# Substitutions in a minibinder against a Cupriavidus transcriptional regulator

The target is a transcriptional regulator from Cupriavidus, possibly a single domain of it.

Target sequence: MKLAEYLESTKTSQAAFAKGLGVSQGLVYQWIAGKRPVSAEQCPLIERLTDGAVTCEELNDKVDWAFVRGSGDRAAV

Starting binder sequence: SLVRRFRRLFRKLRRRIRSGERTPEQARAQGLALIGEGAVRYRARGLMTPELHERLKRMMDRILAEAQ

This is the structural model for those sequences.
Amino acid sequence: MKLAEYLESTKTSQAAFAKGLGVSQGLVYQWIAGKRPVSAEQCPLIERLTDGAVTCEELNDKVDWAFVRGSGDRAAV
Amino acid sequence: SLVRRFRRLFRKLRRRIRSGERTPEQARAQGLALIGEGAVRYRARGLMTPELHERLKRMMDRILAEAQ
């Protein structure tokens, strides 16, 4: 699901979402407006905050997420 | 330790640069993603402070630069 679709479907404001992440509302606006890409560092945080509804793969296509997920499984053990 | 786990992962990314499998830019994005995942898993447990977070980013950049 796209981030904009998630916020709309959950009736979550950009401000409330930003507060949950600890970022500015303006940054969330820029992500949704397509003015600024979501950094590889922020993607896992957004995925967790949305309980998997918005995935890292949807947020950023420049990272090998299969590698990250495999490493996370090992680190979690 | 957490630092040792990340050091091992960054060294793995360095090998991928050296083998030509990834560009340095691709490897750096991969490393940042790993740090972000760590923040999700460990910050709420008190295991990843903002200071440690920045230390990991510096360590990543140092290790990946060694591939050149």

Every structure and binding effect described here is predicted by computation rather than measured.

## Arginine 22 to leucine, tyrosine 42 to glutamine

What happens when the binder's loop residue Arg22 becomes leucine and Tyr42, in helix 2, becomes glutamine?

Result: The pair is predicted to be tolerated, and the starting design remains the current lead. Leucine gives up the salt bridge to target Asp64, suggesting that it is dispensable here. Tyr42 only grazes target Ala75, and glutamine similarly brushes Ala75 and Ala76.

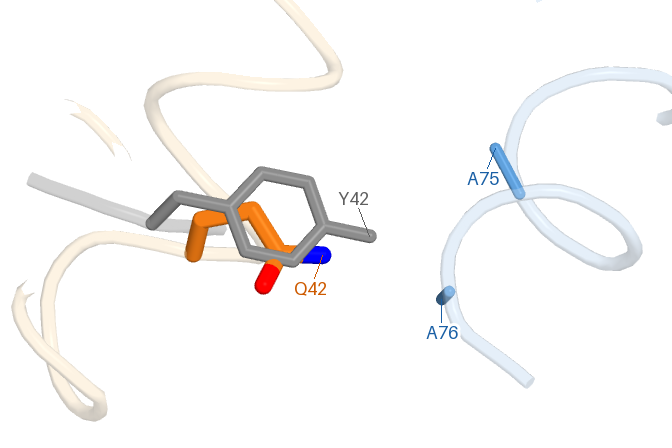
Tyrosine 42 to glutamine near target Ala75 and Ala76, with the old side chain gray, the new one orange and target residues blue. The close-ups each come from a single predicted structure, whose polar contacts are dashed; a bond that most other predictions lack is treated as absent in the text.

## Leucine 34 to tyrosine, tyrosine 42 to leucine

How does the binder fare with tyrosine for Leu34 and leucine for Tyr42, both in helix 2?

Result: This design is predicted to diminish binding and is dropped. Leu34 rests against target Val68, whereas the larger tyrosine meets Ser71 and Gly72 instead. Leu42 makes no lasting contact. Displaced hydrophobic packing may be responsible, but neither substitution is tested alone.

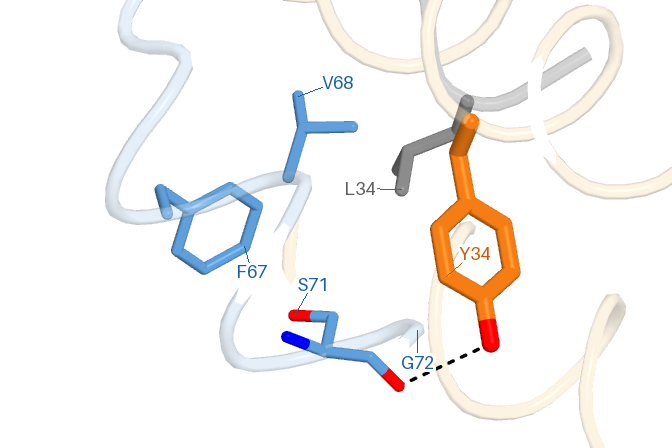
Leucine 34 to tyrosine, with target Phe67, Val68, Ser71 and Gly72.

## Arginine 41 to lysine

What follows from changing Arg41, in binder helix 2, to lysine?

Result: Binding is predicted to stay about the same, so the current lead stands. Arginine lies against target Gly72 and hydrogen-bonds to its backbone, while lysine bonds to the backbone of Ala76. One flexible donor apparently substitutes for another.

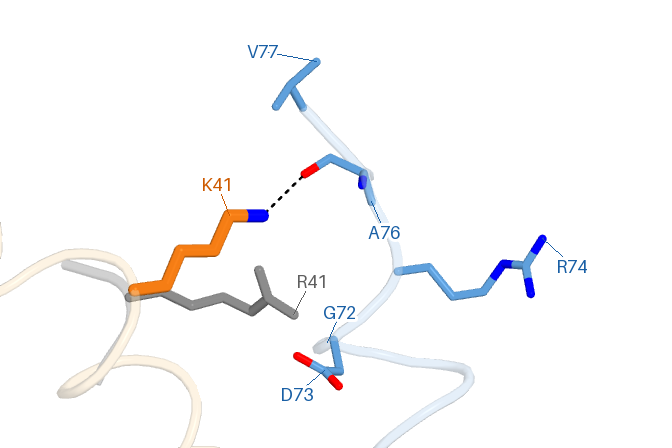
Arginine 41 to lysine, with target Gly72, Asp73, Arg74, Ala76 and Val77.

## Leucine 9 to alanine

What is the effect of alanine in place of Leu9, in binder helix 1?

Result: The substitution is predicted to be severely damaging and is discarded. Leucine sits against target Ser71; with alanine, the binder cannot be placed reliably on the target. A methyl group may be too small to support this part of the interface.

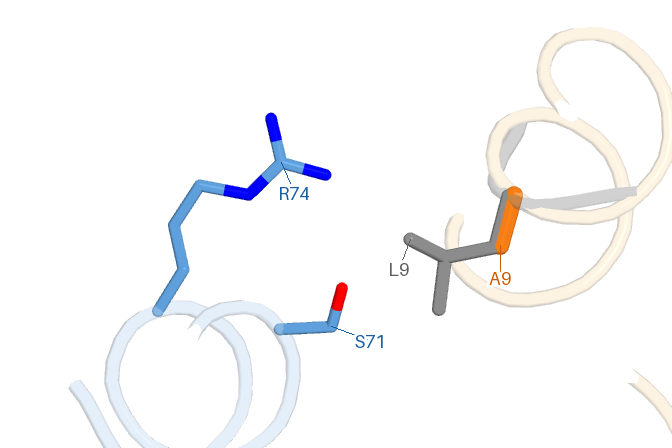
Leucine 9 to alanine, overlaid on the earlier design's pose, with target Ser71 and Arg74.

## Glutamine 30 to asparagine

What happens when Gln30, in binder helix 2, is shortened to asparagine?

Result: Asparagine is predicted to boost binding, and this design becomes the current lead. It keeps the hydrogen bond to the backbone of target Asp64 but sheds glutamine's packing against Asp64 and Phe67. Binder Ala33 now touches target Val63, so the shorter amide may let the helix settle closer.

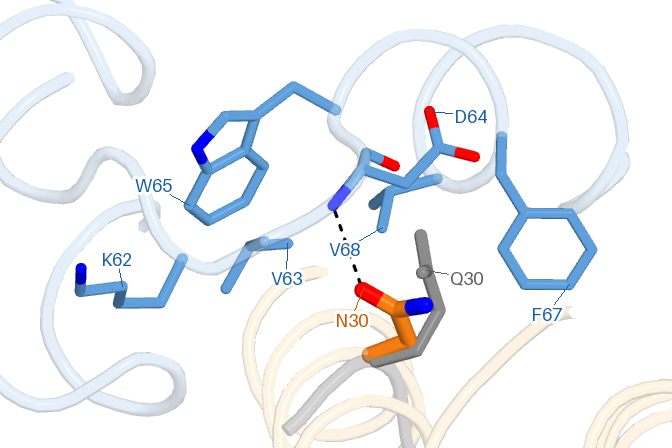
Glutamine 30 to asparagine, with target Lys62 through Trp65, Phe67 and Val68.

## Arginine 5 to methionine

How does the binder respond when Arg5, in helix 1, becomes methionine?

Result: Methionine is predicted to be tolerated but is not adopted. Neither side chain holds a consistent contact with the target in this design, which probably explains why losing the charge matters little.

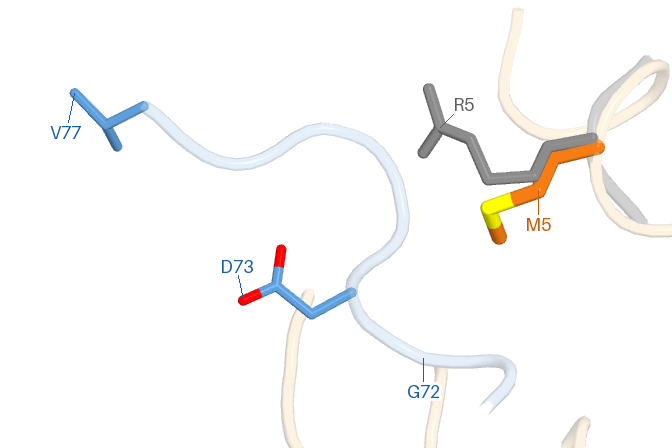
Arginine 5 to methionine, with target Gly72, Asp73 and Val77.

## Alanine 29 to glutamine

What does glutamine do in place of Ala29, in binder helix 2?

Result: The substitution is predicted to be advantageous and joins Asn30 in the current lead. Both alanine and glutamine merely skim target Ala40, Lys62 and Val63, so the contacts do not explain the gain.

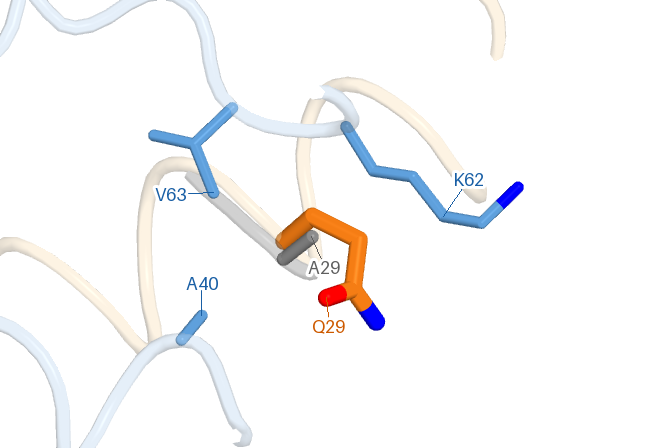
Alanine 29 to glutamine, with target Ala40, Lys62 and Val63.

## Leucine 32 to aspartate, arginine 45 to lysine

What comes of changing Leu32 to aspartate and Arg45 to lysine in binder helix 2?

Result: The predicted effect is neutral, and neither substitution is kept. Leu32 lightly touches target Ala40 and Glu41, while aspartate puts a negative charge near that glutamate. Any repulsion may be small, or offset by new packing between binder Ala33 and target Ala40. Position 45 stays out of regular contact.

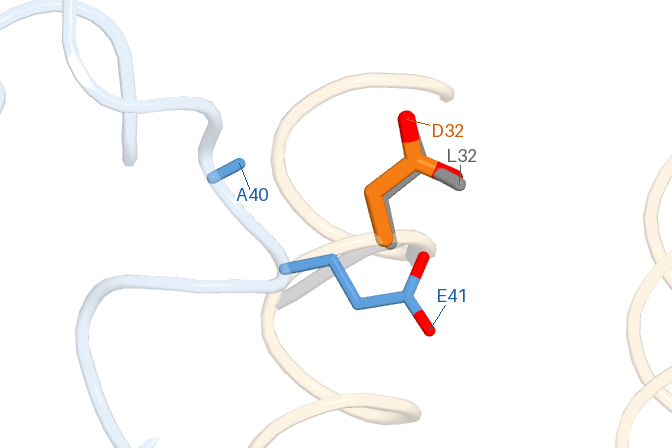
Leucine 32 to aspartate, with target Ala40 and Glu41.

## Glutamate 37 to leucine

How does replacing Glu37 with leucine, in binder helix 2, affect the design?

Result: Leucine is predicted to be tolerated, leaving the current lead in place. It retains glutamate's packing against target Pro44 and adds Gly72, while binder Arg5 gains a hydrogen bond to the backbone of target Ala75. Extra contacts need not improve a prediction.

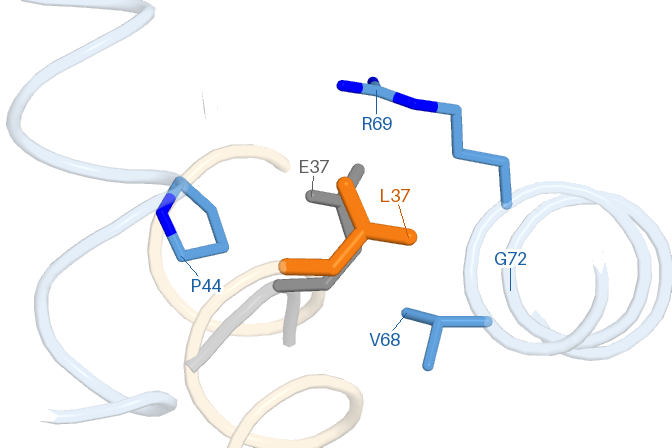
Glutamate 37 to leucine, with target Pro44, Val68, Arg69 and Gly72.

## Isoleucine 63 to glutamate

What happens when Ile63, in binder helix 3, becomes glutamate?

Result: No real change in binding is predicted, and isoleucine stays. Neither residue engages the target, so even a switch from hydrophobic to charged seems to pass unnoticed at the interface.

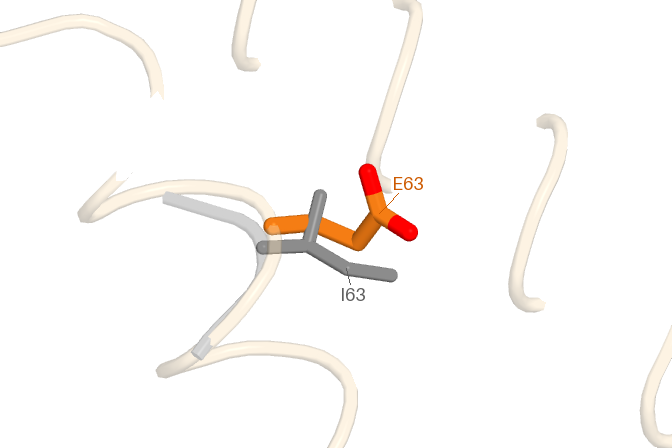
Isoleucine 63 to glutamate, with no target residue close enough to draw.

## Alanine 39 to leucine, leucine 52 to isoleucine

What is the effect of leucine for Ala39, in binder helix 2, with isoleucine for Leu52, in helix 3?

Result: Together they are predicted to boost binding, and both enter the current lead. Alanine scarcely reaches target Leu45, whereas leucine nestles against Leu45 and Glu41. Position 52 remains out of contact, and binder Arg5 gains hydrogen bonds to the backbone of target Ala75 and Val77. Fuller hydrophobic packing is a plausible cause, although the pairing prevents crediting either substitution alone.

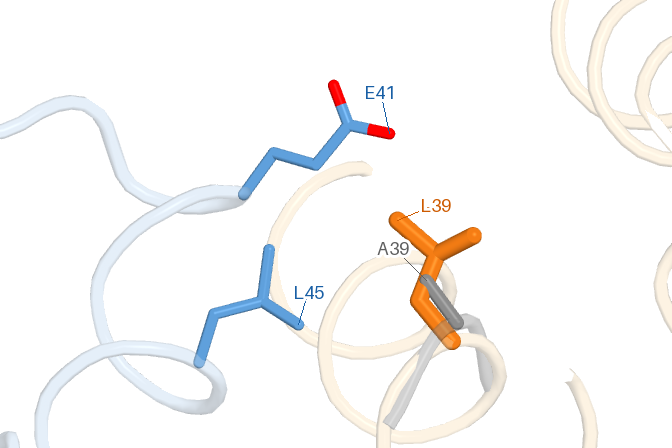
Alanine 39 to leucine, with target Glu41 and Leu45.

## Tyrosine 42 to glutamate

How does the design fare with glutamate replacing the binder's Tyr42?

Result: Glutamate is predicted to be damaging and is set aside. In the current lead, tyrosine leans on target Ala76 and hydrogen-bonds to its backbone; glutamate does neither. Binder Arg5 also loses its backbone bonds, and binder Leu9 leaves target Ser71. Since glutamine was tolerated in an earlier pair, the site may favor a hydrogen-bond donor rather than a ring as such.

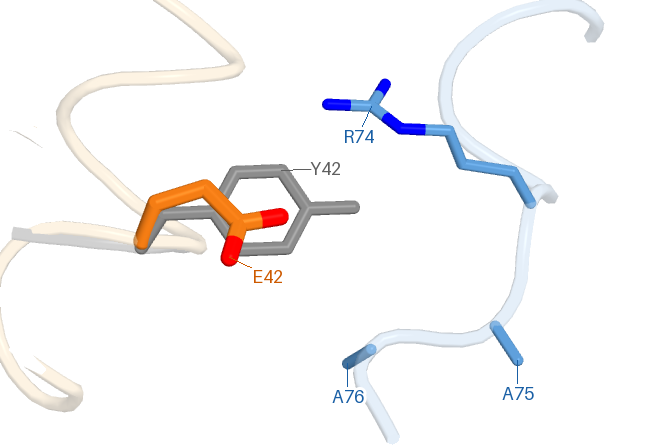
Tyrosine 42 to glutamate, with target Arg74, Ala75 and Ala76.

## Leucine 9 to asparagine

What follows when the binder's Leu9 becomes asparagine?

Result: This substitution is predicted to be tolerated, though the current lead keeps leucine. Leucine's packing against target Ser71 gives way to glancing contact with Phe67 and Ser71, and binder Arg16 gains a salt bridge to target Asp64. Set beside alanine, this suggests that size matters more than hydrophobicity, although alanine was tried in an earlier lead.

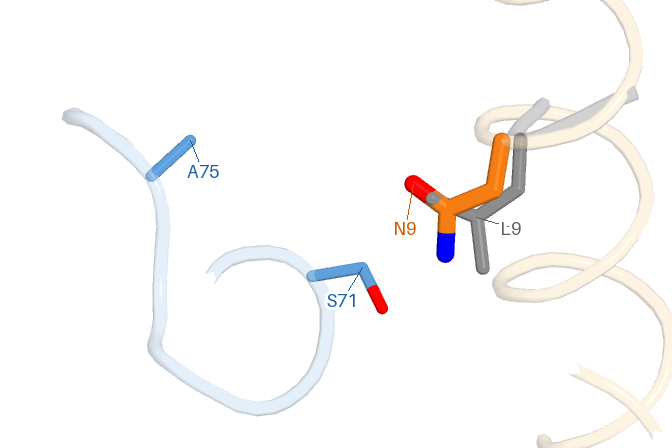
Leucine 9 to asparagine, with target Ser71 and Ala75.

## Leucine 9 to tyrosine, histidine 53 to alanine

What happens with tyrosine for the binder's Leu9 and alanine for His53, in helix 3?

Result: The pair is predicted to diminish binding sharply and is not kept. Tyrosine preserves the packing against target Ser71 and adds a hydrogen bond to its backbone, but alanine forfeits histidine's hydrogen bond to target Glu41. Binder Ala33 also leaves target Val63. The lost bond, the bulkier ring or both could be responsible.

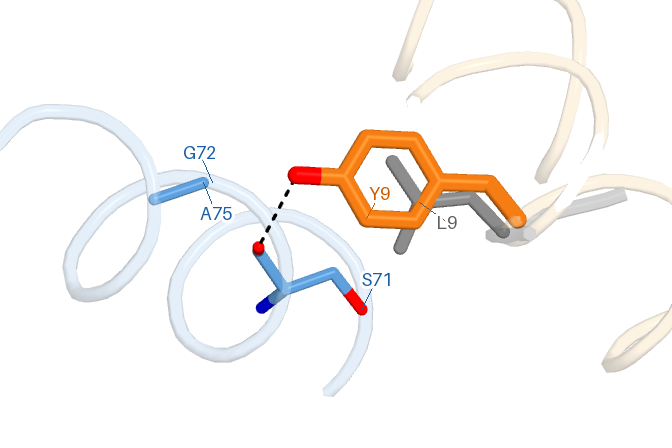
Leucine 9 to tyrosine, with target Ser71, Gly72 and Ala75.

## Arginine 41 to leucine, lysine 57 to tyrosine

How does the binder respond to leucine for Arg41 and tyrosine for Lys57, in helix 3?

Result: Predicted binding holds roughly level, and the current lead is unchanged. Leucine trades arginine's packing against target Ala76 for a faint touch on Arg74. Tyrosine replaces lysine's salt bridge to target Glu41 with a hydrogen bond and packing, so a neutral donor may suffice there.

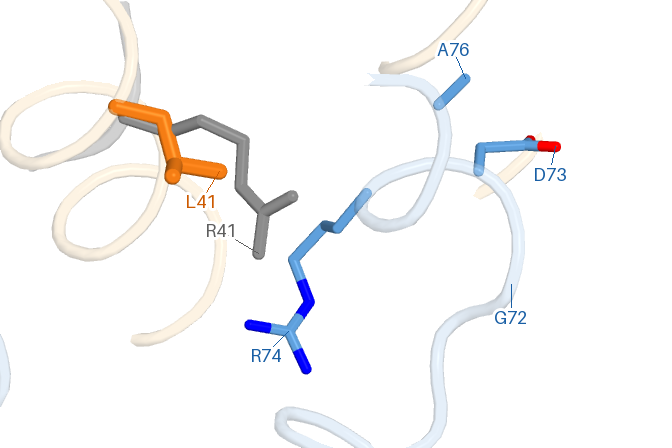
Arginine 41 to leucine, with target Gly72, Asp73, Arg74 and Ala76.

## Histidine 53 to arginine

What does arginine do in place of the binder's His53?

Result: Arginine is predicted to be tolerated without displacing the current lead. The hydrogen bond to target Glu41 becomes a salt bridge, while binder Arg5 loses its bond to target Val77. Having a polar partner for Glu41 may matter more than that partner's charge.

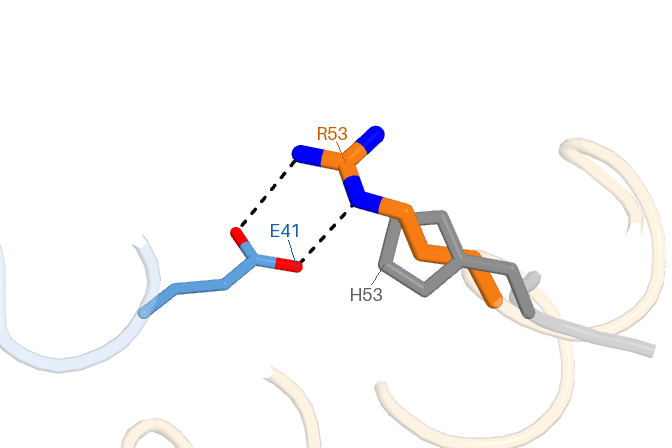
Histidine 53 to arginine, with target Glu41.

## The final design

The best design carries glutamine 30 to asparagine, alanine 29 to glutamine, alanine 39 to leucine and leucine 52 to isoleucine. It is predicted to bind far better than the starting design, with a confidently modelled interface.

Final sequence: SLVRRFRRLFRKLRRRIRSGERTPEQARQNGLALIGEGLVRYRARGLMTPEIHERLKRMMDRILAEAQ

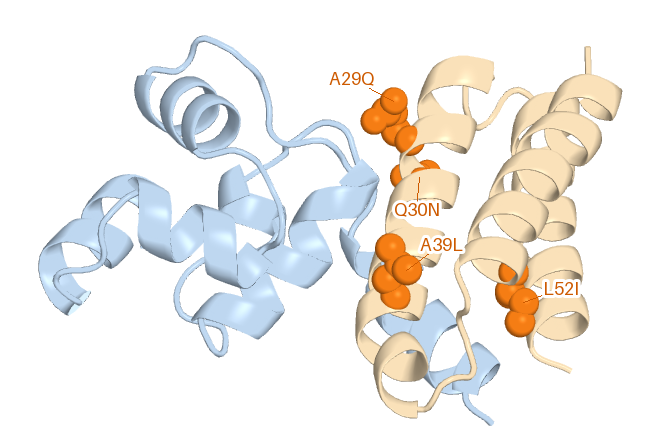
The final complex, with the target pale blue, the binder pale orange and the substituted side chains as orange spheres.

## What this target wants from a binder

The predictions favor close packing from binder helix 2: Ala33 and Leu34 around target Val68, and Leu39 and Val40 against target Leu45. They prefer a short amide at binder position 30, bonded to the backbone of target Asp64, and glutamine at 29 for unclear reasons.

Binder helix 1 covers target Phe67 with Lys12, Leu13 and Arg16, none of them varied, and appears to need a medium-sized residue at position 9. Hydrogen-bond donors seem to suit binder positions 53 and 57, facing target Glu41, and position 42, facing the backbone of target Ala76.

The predictions argue against alanine at binder position 9 and glutamate at 42. They also disfavor Tyr34 with Leu42 and, strongly, Tyr9 with Ala53, each judged only as a pair.